Q: What is the target, and how does the starting design sit on it?

A: The target is the damage-inducible protein DinB from Paenibacillus, possibly just one domain of it.

Target sequence: MIITPIFNQLNIAIQSLIHMSEQFTEEELSKCPITNKRSMMEVLIHIAVICRADYVISCEATIDEMSEFYKRNEPITLSEIRRDLSANYQYLYQVYAGYTQEELHEIKTSYWGVSYSRYEWLLEIVAHVYHHRGQLHSMLAQNVRDPLVALFQ

Starting binder sequence: HSMGEFSEEEEDEIFAMLLLIIRFLSEQEEYAEDNPDEEQLEEALEMLERFRRMIREMAEAMPDNPDFQEAARFAERMVDRYEARVRELAAEYS

Backbone model:
Amino acid sequence: MIITPIFNQLNIAIQSLIHMSEQFTEEELSKCPITNKRSMMEVLIHIAVICRADYVISCEATIDEMSEFYKRNEPITLSEIRRDLSANYQYLYQVYAGYTQEELHEIKTSYWGVSYSRYEWLLEIVAHVYHHRGQLHSMLAQNVRDPLVALFQ
Amino acid sequence: HSMGEFSEEEEDEIFAMLLLIIRFLSEQEEYAEDNPDEEQLEEALEMLERFRRMIREMAEAMPDNPDFQEAARFAERMVDRYEARVRELAAEYS
Repeated sequence: MIITPIFNQLNIAIQSLIHMSEQFTEEELSKCPITNKRSMMEVLIHIAVICRADYVISCEATIDEMSEFYKRNEPITLSEIRRDLSANYQYLYQVYAGYTQEELHEIKTSYWGVSYSRYEWLLEIVAHVYHHRGQLHSMLAQNVRDPLVALFQ
Repeated sequence: HSMGEFSEEEEDEIFAMLLLIIRFLSEQEEYAEDNPDEEQLEEALEMLERFRRMIREMAEAMPDNPDFQEAARFAERMVDRYEARVRELAAEYS
């Protein structure tokens, strides 16, 4: 499957994020280290929905539909965050496993005007998750303690 | 010899390298910003040019793999985006 190596990399990110979340308390994660910036908890909440949110965007959801999506689907607790990290990854995998080669190459346009094939949207999701993994790791290392992360395979 | 004579295993290794470049570029974006100096910005531009060259060489090695071509194009757009940001910051030193 041409998507398998991409999902392998996404799974590494998801599992390492779950592992990082287990090393800290909600109190530690709720600190806002920079006044104008997200807390570490807010970054985790954002990551927890990416696999589903970016997929819905790639289905050409409007800005209003995405606003409603976030209201309904953002987790609140670390337990919910970890559940959603796993569940949203599995949802994305099941959807992509069902696409034909022709469907993977169909162009989908986000509500802000970016056009990618479904295959490129999957790469965007991987990049988006890893971007925030790097952000979260840096925030934790600087403001709490060095997180222990599973090494790259 | 043609570069299209890679085994399936060799093609998978090249694809893994491309995904590692995408992963590396994705993780290097940071929210806690120091004002990087000119030397750091020049080093970033050199790194980005090395990645661009590697991506293009990998794409040239796999001309008949449309999925790889699409992933390589995606990676090159990431390099272009990061380069534009670095050049914008560098303009503040001129």

The 94-residue minibinder rests two helices on a largely helical surface. Its helix 1 runs from the target's Pro5, Ile6 and Gln9 to Tyr130, His131 and Arg133, while helix 3 lies against the target's Ile2, His105, Tyr119 and Leu123. Every structure and outcome here is computed, and none is measured. Each round mutates the current lead, initially this design, and is compared with it.

Q: The first round pairs L19P with E70R. Leu19 packs on the target's Pro5, Ile6 and Gln9, while Glu70 hydrogen-bonds to His105 and Ser117 and touches Tyr119 and Glu120. What do the mutations do to affinity?

A: They sharply reduce predicted affinity, leaving no reliable pose. Proline could disrupt helix 1, and arginine cannot accept hydrogen bonds as glutamate does, but their effects cannot be separated.

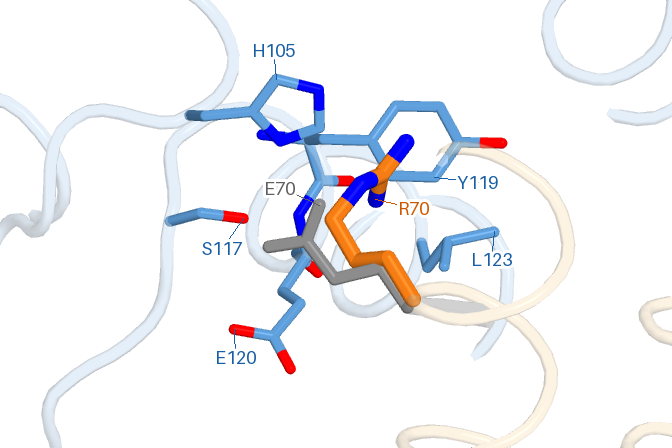
E70R, overlaid on the earlier pose near the target's His105, Ser117 and Glu120, with the old side chain gray, the new one orange and target residues blue. The close-ups each come from a single predicted structure, whose polar contacts are dashed; some don't hold up in repeat predictions, and the text doesn't count them.

Q: Glu27 forms a salt bridge with the target's Arg133 and touches Tyr130 and Gly134. Does the E27M variant retain less affinity than the current lead?

A: Yes, it is predicted to retain far less, and its placement is uncertain. Uncharged methionine cannot pair with Arg133, which probably explains the loss.

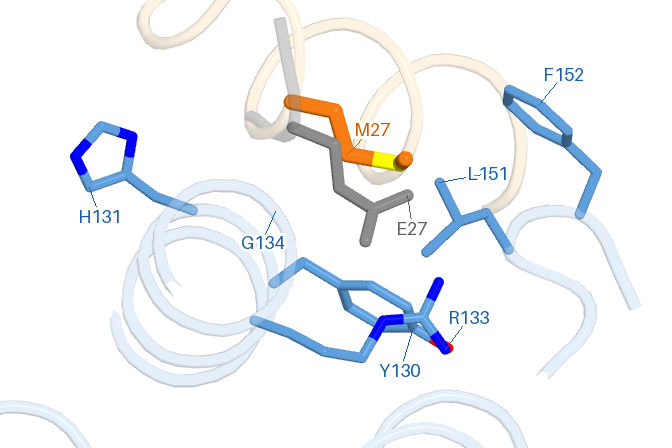
E27M beside the target's Tyr130, Arg133 and Gly134.

Q: Ser26 lies against the target's Ala127 and Tyr130, and its backbone hydrogen-bonds to His131. Does S26N favour or disfavour binding?

A: It strongly disfavours predicted binding, and no dependable pose emerges. The helices approach closely here, so asparagine may be too bulky.

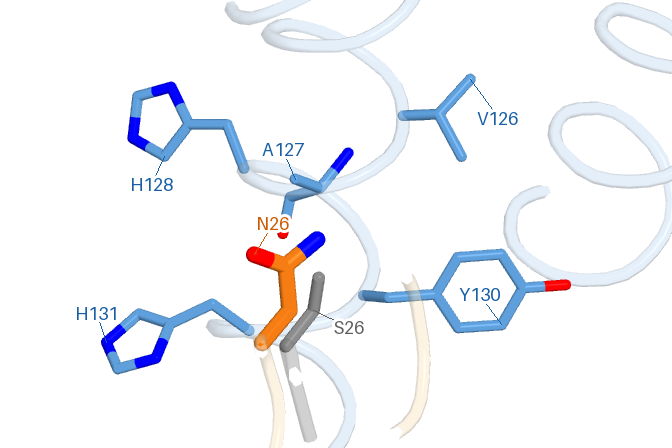
S26N, overlaid on the earlier pose near the target's Ala127, Tyr130 and His131.

Q: Ala32 sits in a binder loop, with no consistent target contact. Would A32G strengthen the grip?

A: No, modelled binding stays roughly where it was. Glycine makes no steady contact either. The binder's Glu30 gains a hydrogen bond to the target's His131 and its Phe74 leaves Tyr116, to little net effect. Ala32 stays.

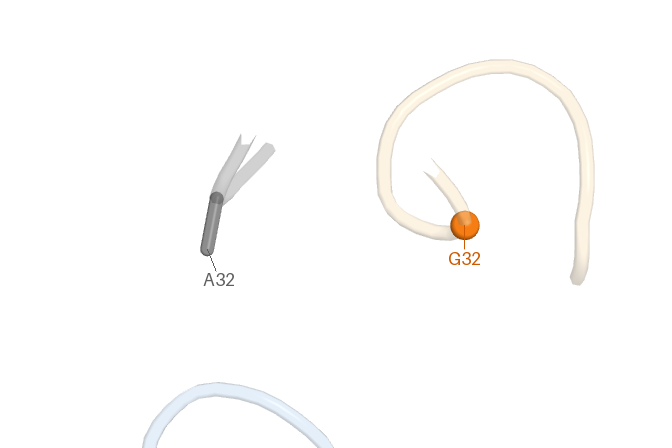
A32G, with the old binder overlaid on the new pose and no target residue near enough to draw.

Q: Arg23 hydrogen-bonds to the target's Gln9 and packs on Tyr130, close to the similarly charged Arg133. What's the likely effect of R23L?

A: A large predicted loss in binding, with no trustworthy pose. Leucine removes the charge repulsion, but arginine's reach and hydrogen bonding apparently matter more.

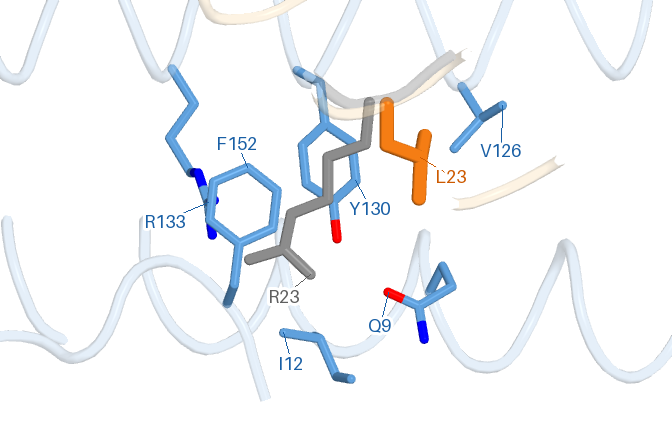
R23L near the target's Gln9, Tyr130 and Arg133.

Q: Ala71 only grazes the target's Tyr119 and Leu123, while Phe74 packs on Tyr116, Leu123 and Glu124. With A71I and F74K together, does binding drop?

A: Yes, predicted binding drops steeply, and the binder has no convincing placement. Losing the aromatic ring could be responsible, as could crowding by branched isoleucine. This round cannot tell them apart.

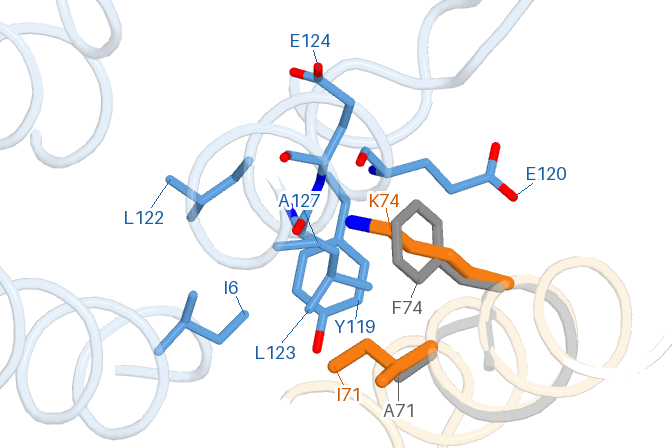
A71I and F74K, overlaid on the earlier pose near the target's Tyr119, Leu123 and Glu124.

Q: Asp67 touches the target's Ile2 and Tyr119 and hydrogen-bonds to Gln101 and His105. What does D67F do to affinity?

A: It greatly raises predicted affinity. Phenylalanine gives up the hydrogen bonds but packs on all four residues, plus Leu104. This site seems to prefer a broad nonpolar ring to a carboxylate, which is costly to shield from water. The variant becomes the current lead.

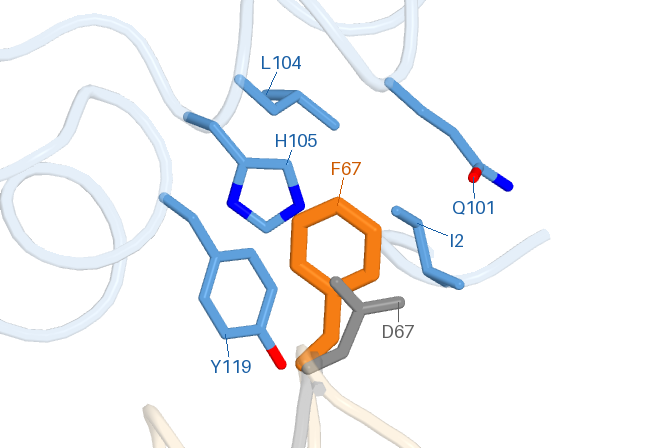
D67F among the target's Ile2, Gln101, Leu104, His105 and Tyr119.

Q: Next come L19I and E30W. Leu19 meets the target's Pro5, Ile6 and Gln9, and Glu30, in a loop, now touches Gln135. Does this variant retain less affinity?

A: No, it is predicted to hold more. Ile19 keeps the same partners, and Trp30 finds no lasting contact. The binder's Phe15 reaches the target's Tyr119 and its Glu27 hydrogen-bonds to the backbone of Gly134, though its Ser26 leaves Tyr130. The fit may have shifted favourably, but neither mutation can be credited alone. Both join Phe67 in the current lead.

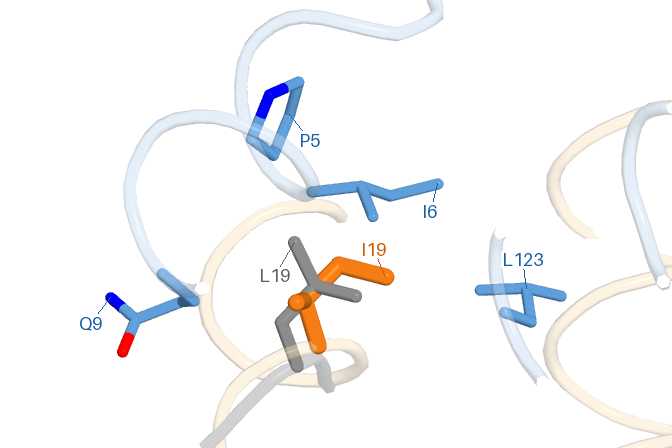
L19I beside the target's Pro5, Ile6 and Gln9.

Q: Ser26 now touches the target's Ala127 and keeps its backbone bond to His131. Does S26A favour or disfavour binding?

A: Neither, according to the prediction. Alanine preserves both contacts, although the binder's Glu27 loses its bond to Gly134. Small size seems more important here than the hydroxyl. Ser26 is kept.

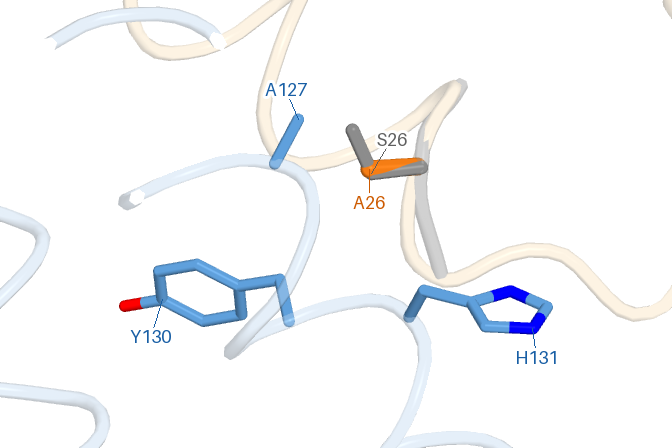
S26A near the target's Ala127, Tyr130 and His131.

Q: In the current lead, Phe74 covers the target's Leu123, Glu124 and Ala127. Would F74N strengthen the grip?

A: No, it greatly weakens the modelled grip. Asparagine reaches only Leu123, and the binder's Glu70 loses its hydrogen bond to His105. A short polar side chain probably leaves this patch poorly covered.

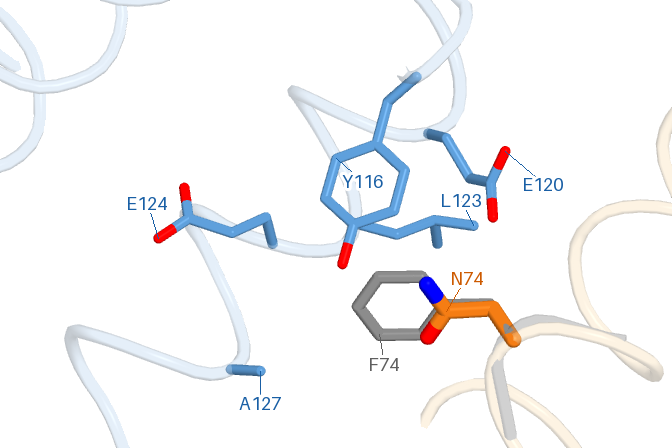
F74N facing the target's Leu123, Glu124 and Ala127.

Q: Glu27 pairs with the target's Arg133, touches Tyr130 and bonds to the backbone of Gly134. What's the likely effect of E27L?

A: A clear predicted loss in binding. Leucine packs on the target's Leu151 and Phe152 instead, and the binder's Ser26 and Trp30 pick up contacts. As with methionine, a nonpolar side chain seems unable to make up for the salt bridge.

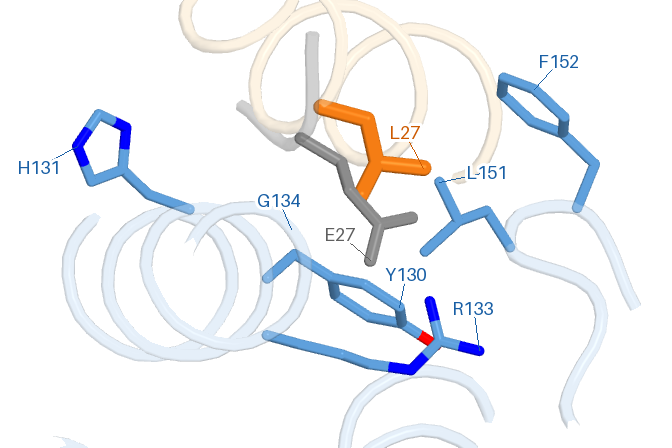
E27L near the target's Arg133, Gly134, Leu151 and Phe152.

Q: Judge F74K on its own, replacing the ring that rests on the target's Leu123, Glu124 and Ala127. Does binding drop?

A: Yes, computed binding drops a long way. Lysine forms a salt bridge with Glu124 and still touches Leu123, but leaves Ala127. The binder's Glu70 also loses His105, and its Phe15 loses Tyr119. An exposed charge pair is apparently a poor trade for the ring's packing, so this mutation may have been enough to spoil the earlier pairing with A71I.

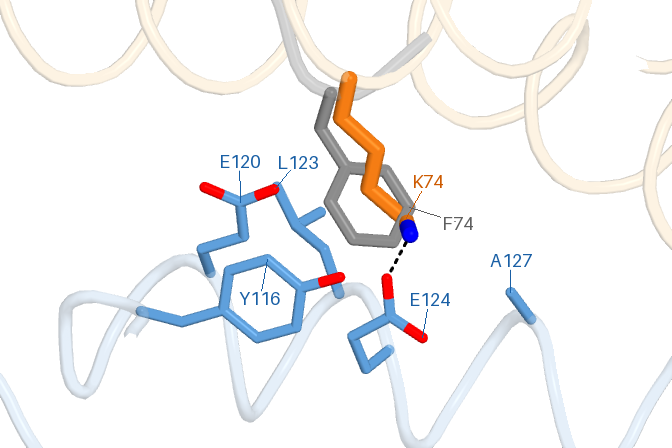
F74K facing the target's Leu123, Glu124 and Ala127.

Q: Ala71 just brushes the target's Tyr119 and Leu123. What does A71M do to affinity?

A: It leaves predicted affinity about the same. Methionine packs on both and on Ile6, while the binder's Phe15 loses Tyr119. There seems to be room for a flexible side chain, with the gains and losses perhaps cancelling. Ala71 remains.

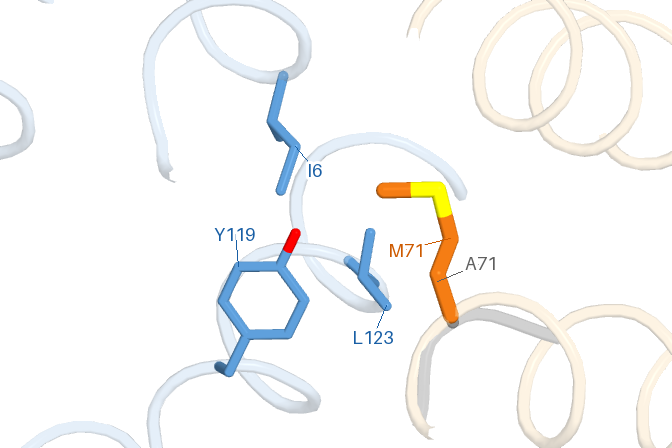
A71M beside the target's Ile6, Tyr119 and Leu123.

Q: Take R23K with S26T. Arg23 packs on the target's Tyr130 and bonds to Gln9 and the backbones of Leu151 and Gln153, while Ser26 contacts Ala127 and His131. Does this variant retain less affinity?

A: Yes, far less in the prediction. Lysine keeps Tyr130 and Leu151 and touches Phe152, but loses the bonds to Gln9 and Gln153. Threonine keeps Ala127 but loses His131, and other helix 1 contacts loosen. Lysine's more limited hydrogen bonding or threonine's extra bulk could each be the cause.

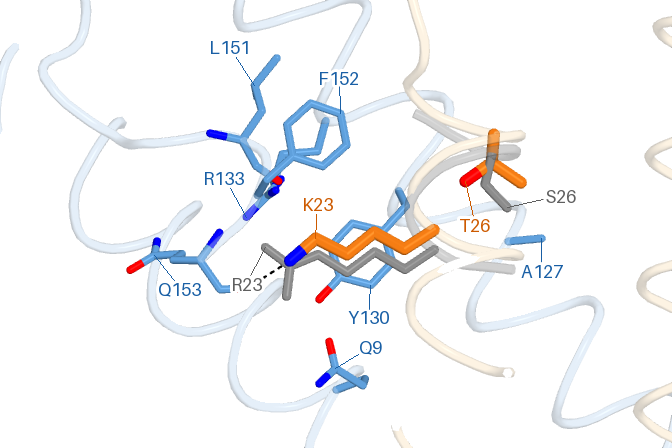
R23K and S26T near the target's Gln9, Ala127, Tyr130, Leu151 and Gln153.

Q: Pro66, in helix 3, touches the target's His105. Does P66V favour or disfavour binding?

A: It is predicted to do neither. Valine touches the same histidine, suggesting that either modest nonpolar side chain will serve. Pro66 stays.

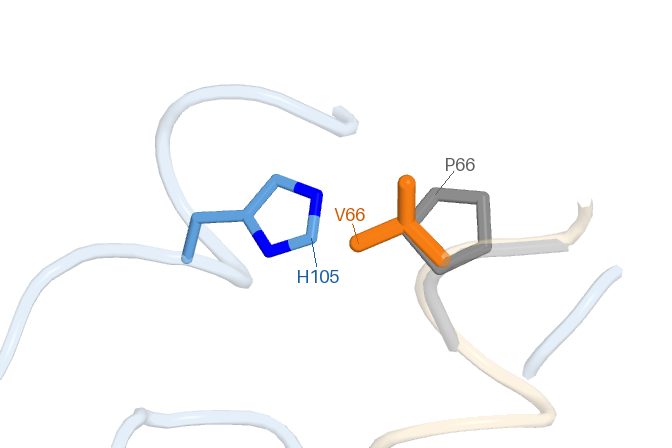
P66V beside the target's His105.

Q: Which design comes out best overall?

A: The one carrying D67F, L19I and E30W. It is predicted to bind far better than the starting design, and its interface is modelled with confidence.

Final binder sequence: HSMGEFSEEEEDEIFAMLILIIRFLSEQEWYAEDNPDEEQLEEALEMLERFRRMIREMAEAMPDNPFFQEAARFAERMVDRYEARVRELAAEYS

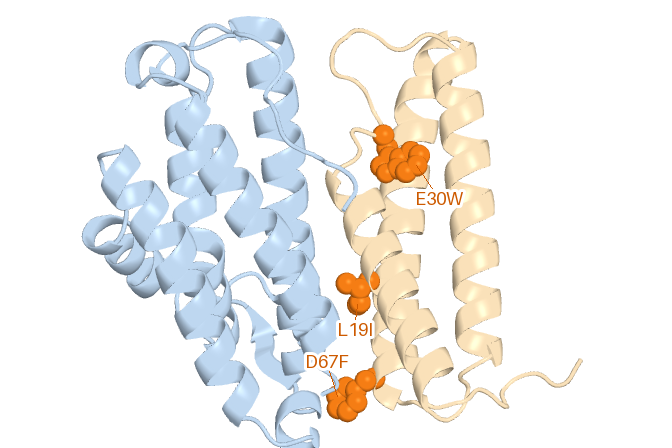
The final complex, with the target pale blue, the binder pale orange and the side chains that differ from the start as orange spheres.

Q: What does this target want from a binder?

A: On helix 3, the predictions favour two aromatic anchors: Phe67 among the target's Ile2, Leu104 and Tyr119, and Phe74 over Leu123 and Ala127. Between them, the binder's Glu70 bonds to His105 and Ser117, though its contribution is never isolated.

On helix 1, they favour a nonpolar residue such as isoleucine at 19, arginine at 23 to reach the target's Gln9 and C-terminal backbone, serine or alanine at 26, and glutamate at 27 opposite Arg133. Binder positions 32, 66 and 71 tolerate glycine, valine and methionine, respectively, without a predicted gain.

The predictions argue against aspartate at 67, polar or charged replacements at 74, nonpolar ones at 23 or 27, added bulk at 26 and, more tentatively, proline within helix 1.